# An antibody Fv against a Streptomyces carboxypeptidase regulatory-like domain

The starting design was an antibody Fv that lay across the strands and adjoining loops of a Streptomyces carboxypeptidase regulatory-like domain-containing protein. All structures and outcomes here were predicted by computation, and none was verified by experiment.

Target: MEVPAPTALPVHQHHHFGEPLPMLEGTVRDGEQQPIRHAAVTVMDTRGRQLVRTTTNAQGEYAVTGLPEGHIVLVVSHPGRHPVVHQKLMQSGVAVRAGFTLHGRTRWTSSPVLAQH

Starting design: VH: EVQLVESGGGLVQPGRSLRLSCTASGFTSFFKIMSWVRQAPGKGLEWVAEILQLNDFIHTEYAESVKGRFTISRDDSKSIVYLQMNSLRTEDTALYYCTRIEPFFLEDSDPPSPGMVVWGKGTTVTVSS VL: DIQMTQSPSSVSASVGDRVTITCRASQSIGSRLNWYQQKPGKAPKLLIYAASNLQSGVPSRFSGSGSGTDFTLTISSLQPEDFASYFCQQGYDSTLTFGGGTKVEME

Folding the sequences together gives this model.
């Protein structure tokens, strides 16, 4: 009998009994620790081939399953913010939790066009 | 194997504009960080701009010396990176290289140490009255 | 911007000499420093990434060391093909600043 994922925290959606456990999950927040919705989490192999892409929910949560063993490259991105690039080692039977902070870049990337939106 | 070919350099007067192109071949993935580096005659290297594109997400960075005047971009049909150079000054006279950046990782959780692993042969921009 | 100060600006050396080039960052950059070689009329070539790691195909006579603010590139026994200019580059922040370069020339 396997113990379910740690504590009943929602991960972008409820983790329903009987679904595969996520292999990689975590949160994306800004510099004030507020969740960032719709941040993209792009997972690639070490040669840069995209394996999967997902987005964060309103609580800044993401989860990805079905990743291969070995090193993978994560890019966490959101418009107007400095992207984060990390490498992670995926091992069979080990769930990886990875949280990220994206800092704003609006000061030097803003333009009259962007300010109108 | 990635190969980079720059074009679009030339002689222009101060205050005018020029667009450089960088054609990349051998790309087989979506993860691309491309940059421009320039070298004034007899001088050192100066990083100018970079672009990261992942699907519809685009992130750009610029050196202070070119902010507001230069724009790095890509053609949506892929394989071409542009440098639009507006309000050119004599100080912008240089050989402009297109480069591919690799994110070198030190440890799993650490941010990468980016470096330029592939360089084109460059295209010359001369800004002179 | 992080300023990168490279010294010396030039060095005269003979084949077989040990050559040491230094690079200083205006703030701590950890180990996020790269070294490039540029031969006359050619594009630069990456030699060392992340302070001390040799890029594929680079001879083992090249080595890098340092962390924080002070970094060193060493050529243990200079070869004829090593007469070139060398540049450091910080990869710590988004501006990717280069040092001013060091020219290694035959005395």
């Amino acid at each position: 009998m396997e113990v379910p994922a740690p504590t009943a925290l929602p991960v972008h959606q409820h983790h329903h009994f009987g679904e595969p456990l996520p292999m990689l999950e975590g949160t994306v927040r800004d510099g004030e620790q507020q969740p960032i919705r719709h941040a993209a989490v792009t997972v690639m192999d070490t040669r840069g081939r995209q394996l999967v892409r997902t987005t964060t929910n309103a609580q800044g949560e993401y989860a990805v399953t079905g990743l291969p063993e070995g090193h993978i490259v994560l890019v966490v991105s959101h418009p107007g913010r400095h992207p984060v690039v990390h490498q992670k080692l995926m091992q069979s039977g080990v769930a990886v939790r990875a949280g990220f902070t994206l800092h704003g870049r609006t000061r030097w990337t803003s333009s009259p066009v962007l300010a109108q939106h | 194997e990635v190969q980079l070919v720059e074009s679009g350099g030339g002689l222009v007067q101060p205050g005018r504009s020029l667009r450089l192109s960088c054609t990349a071949s051998g790309f087989t993935s979506f993860f691309k960080i491309m940059s421009w580096v320039r070298q004034a005659p007899g001088k050192g290297l100066e990083w100018v701009a970079e672009i990261l594109q992942l699907n519809d997400f685009i992130h750009t960075e610029y050196a202070e010396s070119v902010k507001g005047r230069f724009t790095i971009s890509r053609d949506d049909s892929k394989s071409i990176v542009y440098l639009q150079m507006n309000s050119l000054r004599t100080e912008d006279t240089a050989l402009y290289y297109c480069t591919r950046i690799e994110p070198f990782f030190l440890e799993d959780s650490d941010p990468p140490s980016p470096g330029m692993v592939v360089w084109g042969k460059g295209t010359t921009v001369t800004v002179s009255s | 911007d992080i300023q990168m100060t490279q010294s010396p600006s030039s060095v005269s050396a003979s084949v077989g000499d040990r050559v040491t080039i230094t690079c200083r960052a205006s703030q701590s950059i950890g180990s996020r420093l790269n070294w490039y070689q540029q031969k006359p009329g050619k594009a630069p070539k990456l030699l060392i990434y992340a302070a001390s790691n040799l890029q594929s195909g680079v001879p083992s006579r090249f080595s890098g060391s340092g962390s924080g603010t002070d970094f060193t590139l060493t050529i243990s026994s200079l070869q004829p093909e090593d007469f070139a200019s060398y540049f450091c580059q910080q990869g710590y922040d988004s501006t990717l600043t280069f040092g001013g370069g060091t020219k290694v020339e035959m005395e």

HC and LC mark the binder's heavy and light chains, each numbered sequentially; residues without either label belong to the target.

The heavy chain made most of the contact. HC Phe31, HC Leu54 and HC Phe105 covered a largely hydrophobic strand surface that included Met44, Val75 and Val85. CDR-H2 also rested against Pro83 and formed a salt bridge from HC Asp56 to Arg53.

## The heavy-chain loops across the strands

The first variant put histidine in place of HC Phe57, which lay against Ser77, His78 and Pro83. I'd call this mutation a loser for predicted binding, by a wide margin. No reliable pose emerged, but a smaller, more polar ring probably covered the proline less well.

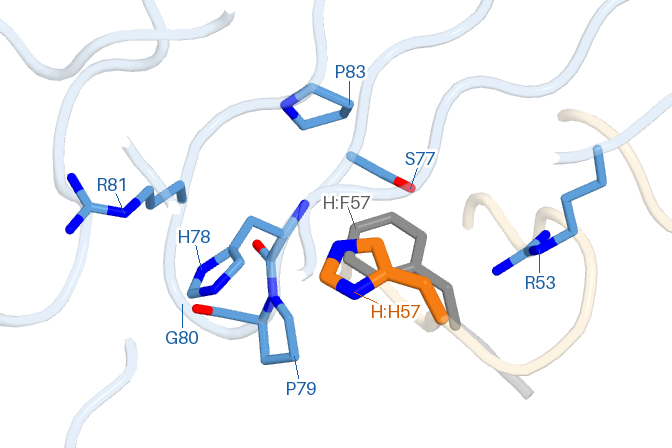
Histidine (orange) in place of HC Phe57 (gray), overlaid on the earlier pose, with target residues including Ser77, His78 and Pro83 in blue. Here and below, any dashes link polar atoms that lie close in one sampled model; the text follows the consensus of the predictions, so the two can differ.

Next came arginine in place of HC Asn55, a hydrogen-bond partner of Gln50; tyrosine in place of HC Phe105, which covered Val73, Val85, His86 and Gln87; and serine in place of HC Asp110, which grazed His86. This sequence was predicted to bind far more loosely. Its placement was uncertain, and no single mutation could be blamed.

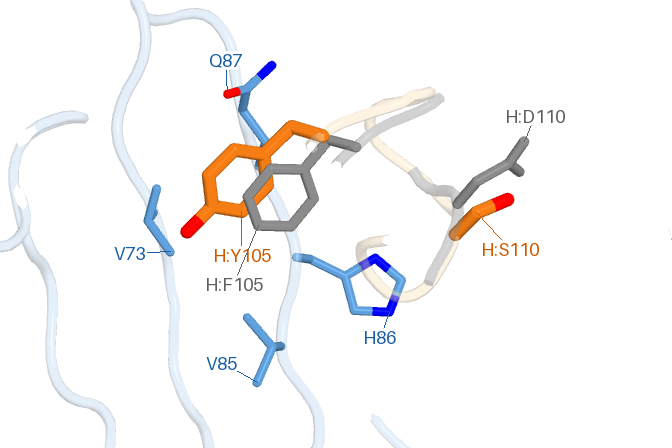
Tyrosine in place of HC Phe105 and serine in place of HC Asp110, overlaid on the earlier pose beside Val73, Val85 and His86.

Tyrosine in place of HC Ser29, which touched Gly48, came with glutamate in place of HC Ser109, which hydrogen-bonded to His86 and Lys88. The pair greatly weakened predicted binding and left no dependable pose. Either site may have lacked room for a larger side chain.

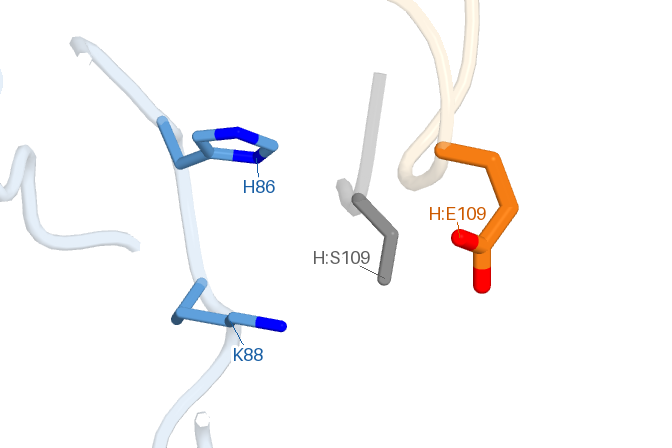
Glutamate in place of HC Ser109, overlaid on the earlier pose beside His86 and Lys88.

Histidine in place of HC Phe57, over Pro83, was then combined with isoleucine in place of HC Phe31, which covered Met44, Val75 and Val85, and alanine in place of LC Arg32, which had no lasting contact. Computed affinity declined sharply, and the pose was unresolved. Given its effect alone, the histidine could have accounted for this.

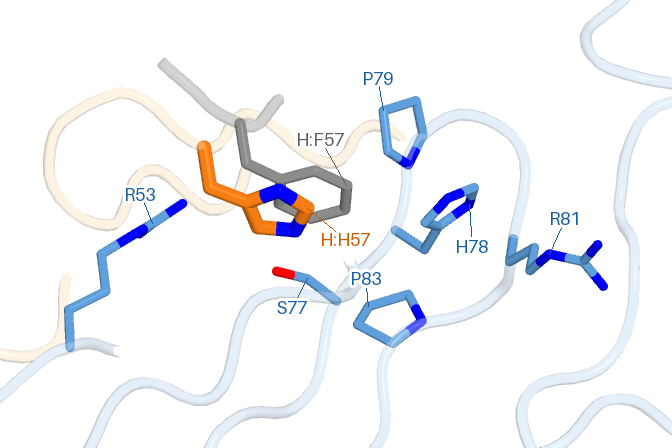
Histidine in place of HC Phe57, overlaid on the earlier pose beside Ser77, His78 and Pro83.

## CDR-H1 and the Gly48 loop

Another variant put aspartate in place of HC Phe30, which only brushed Gly48 and Gln50. The complex was predicted to form far more readily, and this became the working design. HC Asp30 made a backbone-to-backbone hydrogen bond with Gly48 and also bonded to the backbone of Gln50, while LC Tyr92 gained contact with Thr109. A short hydrogen-bond acceptor apparently suited this exposed backbone better than an aromatic ring.

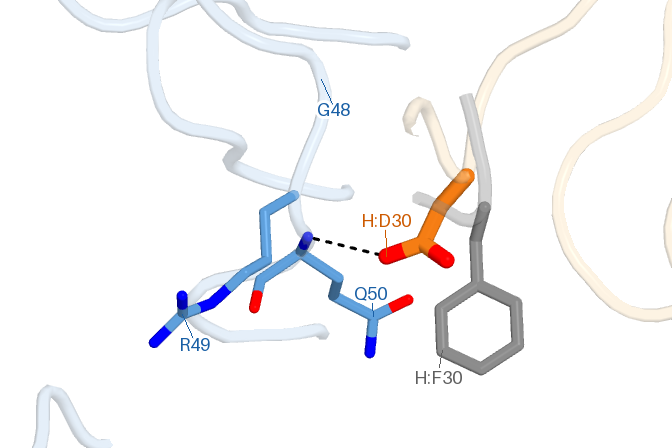
Aspartate in place of HC Phe30, beside Gly48, Arg49 and Gln50.

Glutamate in place of HC Asp30 lengthened the side chain that bonded to Gln50. I'd call it a heavy loser for modelled binding. The Gly48 bond survived, but the Gln50 bond disappeared, as did contacts from HC Pro111 and LC Arg32 to Thr109. Since the charge was unchanged, the extra methylene probably put the carboxylate out of position.

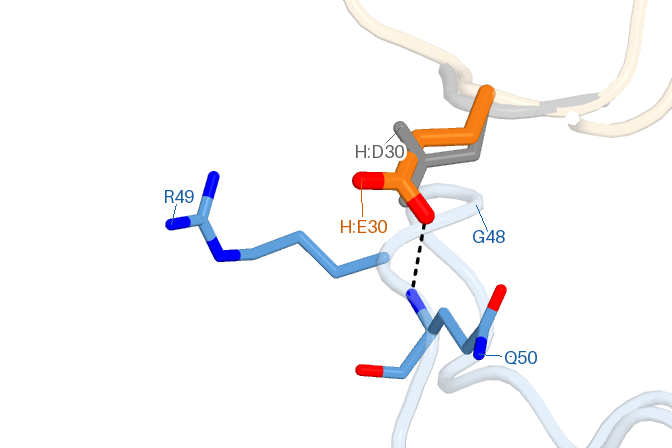
Glutamate in place of HC Asp30, beside Gly48, Arg49 and Gln50.

## The hydrophobic surface and its borders

Histidine in place of HC Phe57, now against Ser77 and Pro83, was joined by leucine in place of HC Phe105, on the strands around Val85, and tryptophan in place of LC Tyr92, which touched and hydrogen-bonded to Thr109. The sequence was expected to bind much more loosely. No clear pose was found, and the histidine again offered a plausible cause.

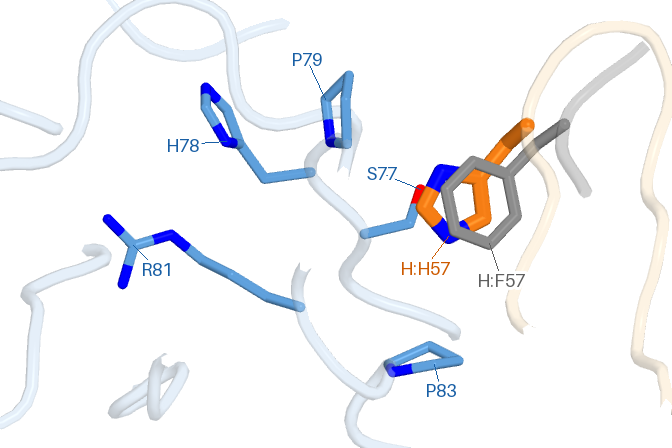
Histidine in place of HC Phe57, overlaid on the earlier pose near Ser77, Arg81 and Pro83.

Phenylalanine in place of HC Ile33, which touched Trp108, accompanied proline in place of HC Ile101, which had no consistent target contact. Together they greatly weakened predicted binding. The pose was uncertain, though crowding by the ring or a proline-distorted CDR-H3 could have been responsible.

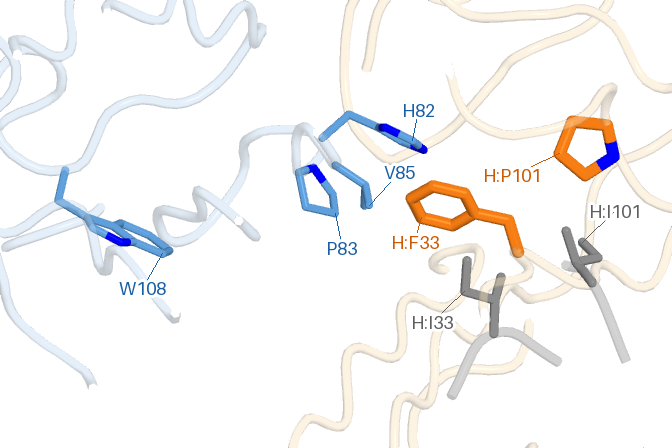
Phenylalanine in place of HC Ile33 and proline in place of HC Ile101, near Pro83, Val85 and Trp108.

The next variant had leucine in place of HC Phe31, which covered Met44, Val75 and Val85; valine in place of HC Leu54, which met Thr42 and Val75; and valine in place of LC Ser94, then touching Thr106. Predicted affinity improved, and all three entered the working design.

HC Leu31 kept Met44 and Val75, HC Val54 met Thr42 and Met44, and LC Val94 reached His82 and Arg107. HC Asp30 settled against Gln50, although other residues lost contacts with Arg81, Trp108 and Thr109. Smaller hydrophobic side chains may have fitted the strands better, but none was tested alone.

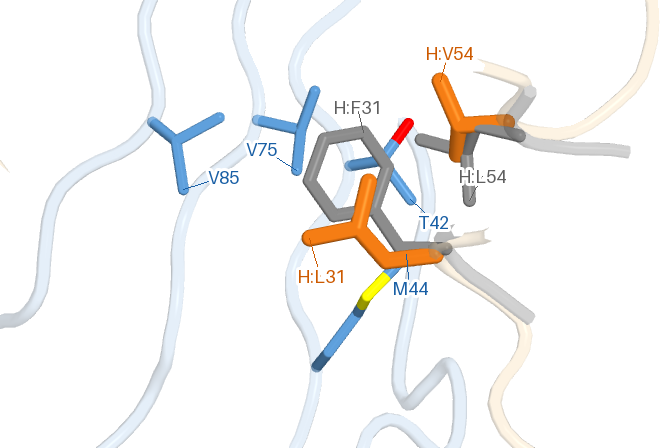
Leucine in place of HC Phe31 and valine in place of HC Leu54, beside Thr42, Met44, Val75 and Val85.

Leucine was then put in place of HC Ser29, which lightly touched Arg47 and Gly48. The complex was predicted to form far less readily, with no settled pose. Such slight contacts did not explain the loss; perhaps the loop needed a small or polar residue here.

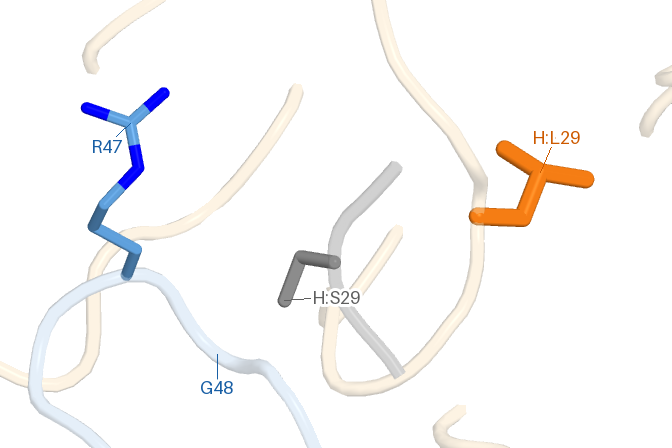
Leucine in place of HC Ser29, overlaid on the earlier pose beside Arg47 and Gly48.

## Around His82 and Pro83

Tyrosine in place of HC His59, which rested on His82 and Pro83, came with tryptophan in place of HC Pro103, which touched Val85. I'd call the pair a loser for predicted binding. Both kept those contacts, with the tyrosine adding Arg81 and the tryptophan His82, but the binder shifted. The larger rings may have gained local contact at the expense of overall fit.

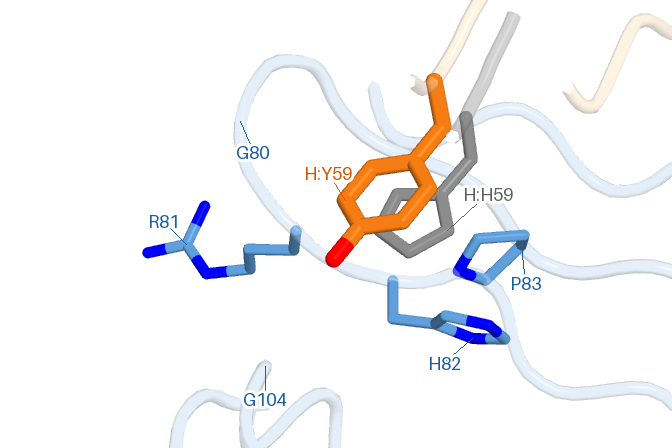
Tyrosine in place of HC His59, beside Arg81, His82 and Pro83.

Isoleucine in place of HC Leu52, which touched Pro83, was paired with serine in place of LC Val94, which met His82 and Arg107. This sequence was predicted to bind more tightly and became the working design. HC Ile52 contacted His82, Pro83 and Trp108, and the restored LC Ser94 returned to Thr106. HC Leu31 gained Val85, HC Ile33 regained Trp108, and LC Arg32 regained Thr109. Branching nearer the backbone may have helped isoleucine fill this corner, though the serine could share the credit.

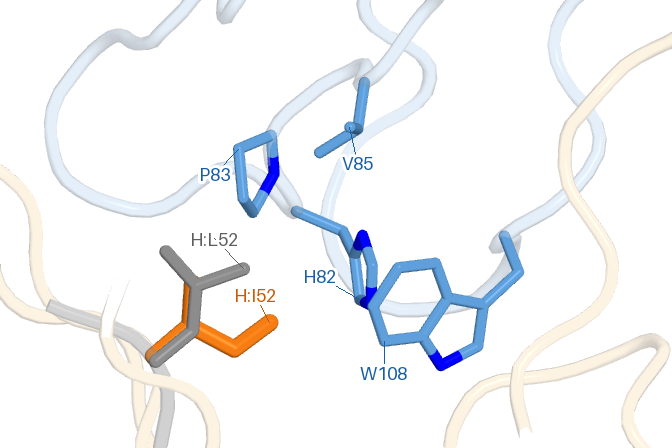
Isoleucine in place of HC Leu52, beside His82, Pro83 and Trp108.

## The polar edges and Trp108

One variant combined glutamine in place of HC Ser29, which skimmed Arg47 and Gly48; asparagine in place of HC Asp108, which lay against Lys88 and hydrogen-bonded to His86 and Leu89; and methionine in place of LC Gly91, which grazed Trp108. These mutations severely weakened computed binding and left the pose undefined. Added bulk or the loss of negative charge near Lys88 might have contributed.

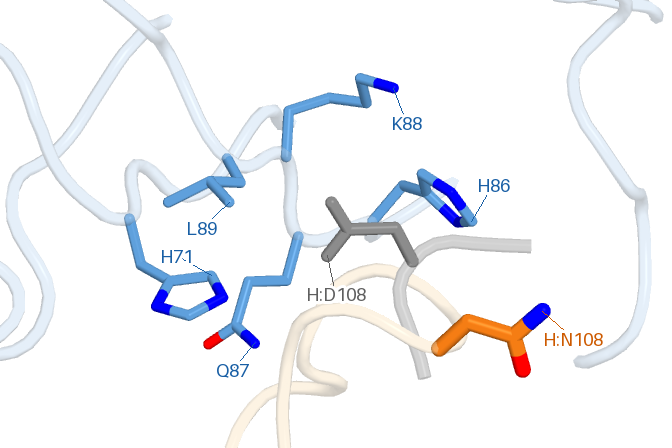
Asparagine in place of HC Asp108, overlaid on the earlier pose beside His86, Lys88 and Leu89.

Serine in place of HC Asp30, the partner of Gly48 and Gln50, came with valine in place of HC Ile33, on Trp108, and phenylalanine in place of HC Ile52, against His82, Pro83 and Trp108. Predicted affinity declined steeply. Without a trustworthy pose, a lost Gln50 bond and disturbed packing around Trp108 remained only possibilities.

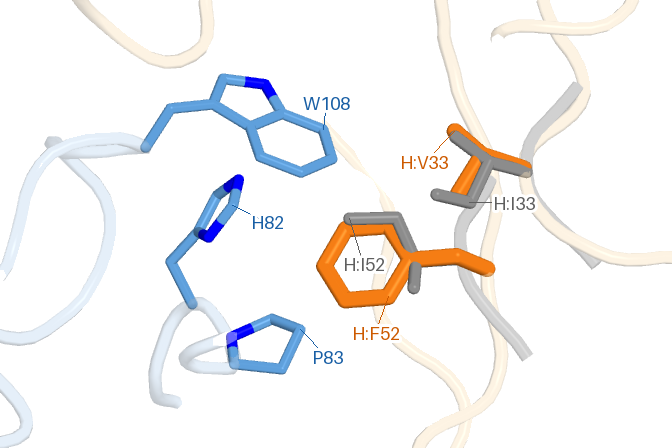
Phenylalanine in place of HC Ile52 and valine in place of HC Ile33, overlaid on the earlier pose beside His82, Pro83 and Trp108.

Leucine in place of HC Ile52, in that same corner, accompanied threonine in place of HC Asp108, the partner of His86, Lys88 and Leu89. The complex was expected to form much less readily. The leucine kept only Pro83, and the threonine scarcely reached Lys88. The binder shifted, losing the Arg53 salt bridge and contacts with Val85 and Trp108, which suggested that the local losses had unsettled the wider interface.

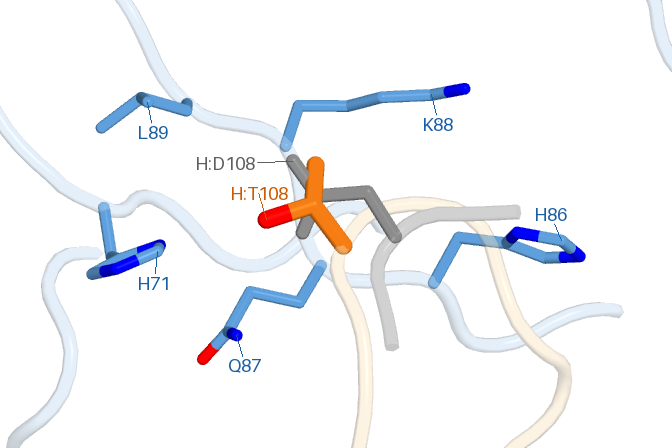
Threonine in place of HC Asp108, beside His86, Lys88 and Leu89.

Valine in place of HC Ser29, just touching Arg47 and Gly48, was paired with methionine in place of HC Leu31, which covered Met44, Val75 and Val85. I'd call this a loser for predicted binding, and by a long way. The pose was unresolved, but the result matched the other variants that enlarged HC Ser29.

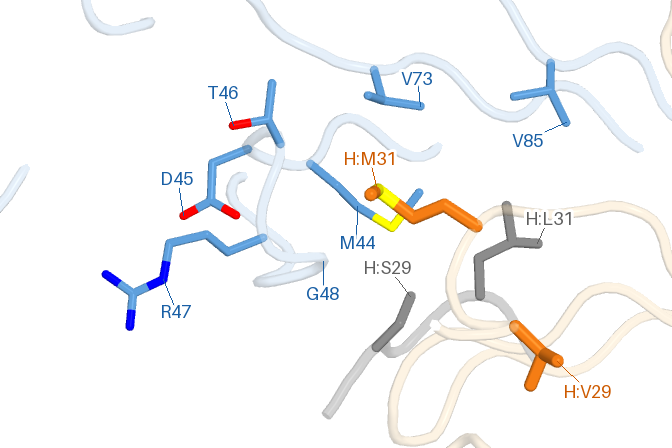
Methionine in place of HC Leu31 and valine in place of HC Ser29, near Met44, Arg47, Gly48 and Val85.

Tryptophan was put in place of HC Glu50, which lay against Trp108. It greatly weakened modelled binding, and no convincing pose emerged. The bulky indole probably did not fit beside the target's own tryptophan.

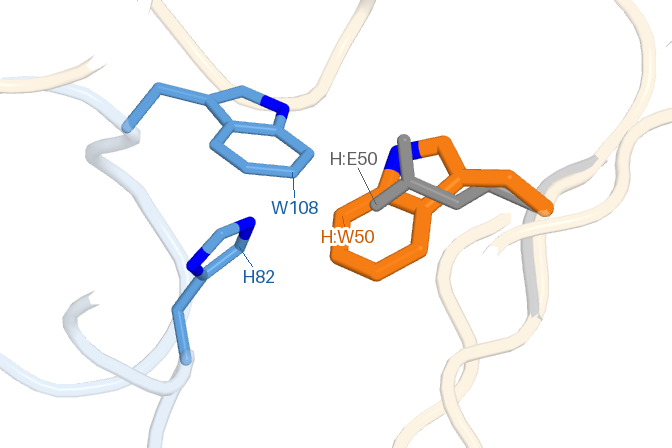
Tryptophan in place of HC Glu50, overlaid on the earlier pose beside His82 and Trp108.

## The whole interface

The best design carried aspartate in place of HC Phe30, leucine in place of HC Phe31, isoleucine in place of HC Leu52 and valine in place of HC Leu54. It was predicted to bind far better than the start, with a confidently modelled interface.

Final design: VH: EVQLVESGGGLVQPGRSLRLSCTASGFTSDLKIMSWVRQAPGKGLEWVAEIIQVNDFIHTEYAESVKGRFTISRDDSKSIVYLQMNSLRTEDTALYYCTRIEPFFLEDSDPPSPGMVVWGKGTTVTVSS VL: DIQMTQSPSSVSASVGDRVTITCRASQSIGSRLNWYQQKPGKAPKLLIYAASNLQSGVPSRFSGSGSGTDFTLTISSLQPEDFASYFCQQGYDSTLTFGGGTKVEME

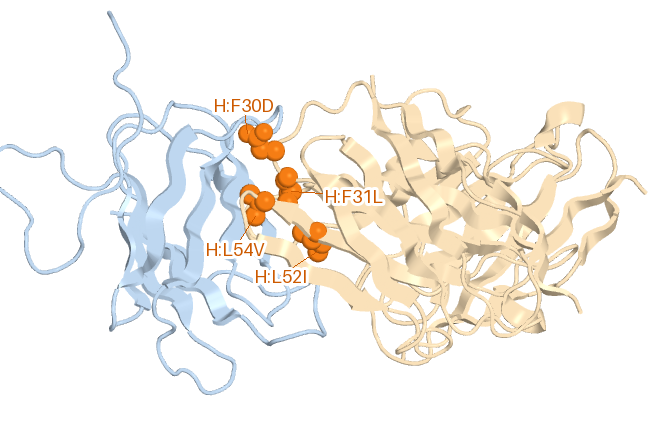
The final complex, with the target pale blue, the binder pale orange and side chains that differ from the start as orange spheres.

The predictions favored a hydrophobic center with polar anchors around it. Aliphatic HC Leu31 and HC Val54 covered the strands near Met44, while HC Ile33 and HC Ile52 met Trp108, although these positions were only changed in combinations. Aromatic HC Phe57 covered Pro83, and HC Phe105 covered Val73 and Val85. At the edges, the favored design had short acidic side chains: HC Asp30 at the Gln50 backbone, the best-supported choice, along with HC Asp108 near Lys88 and the unvaried HC Asp56 at Arg53.

The predictions argued against enlarging HC Ser29, lengthening HC Asp30, putting histidine in place of HC Phe57 or putting tryptophan in place of HC Glu50. Overall, they favored side chains that matched the available space over added bulk.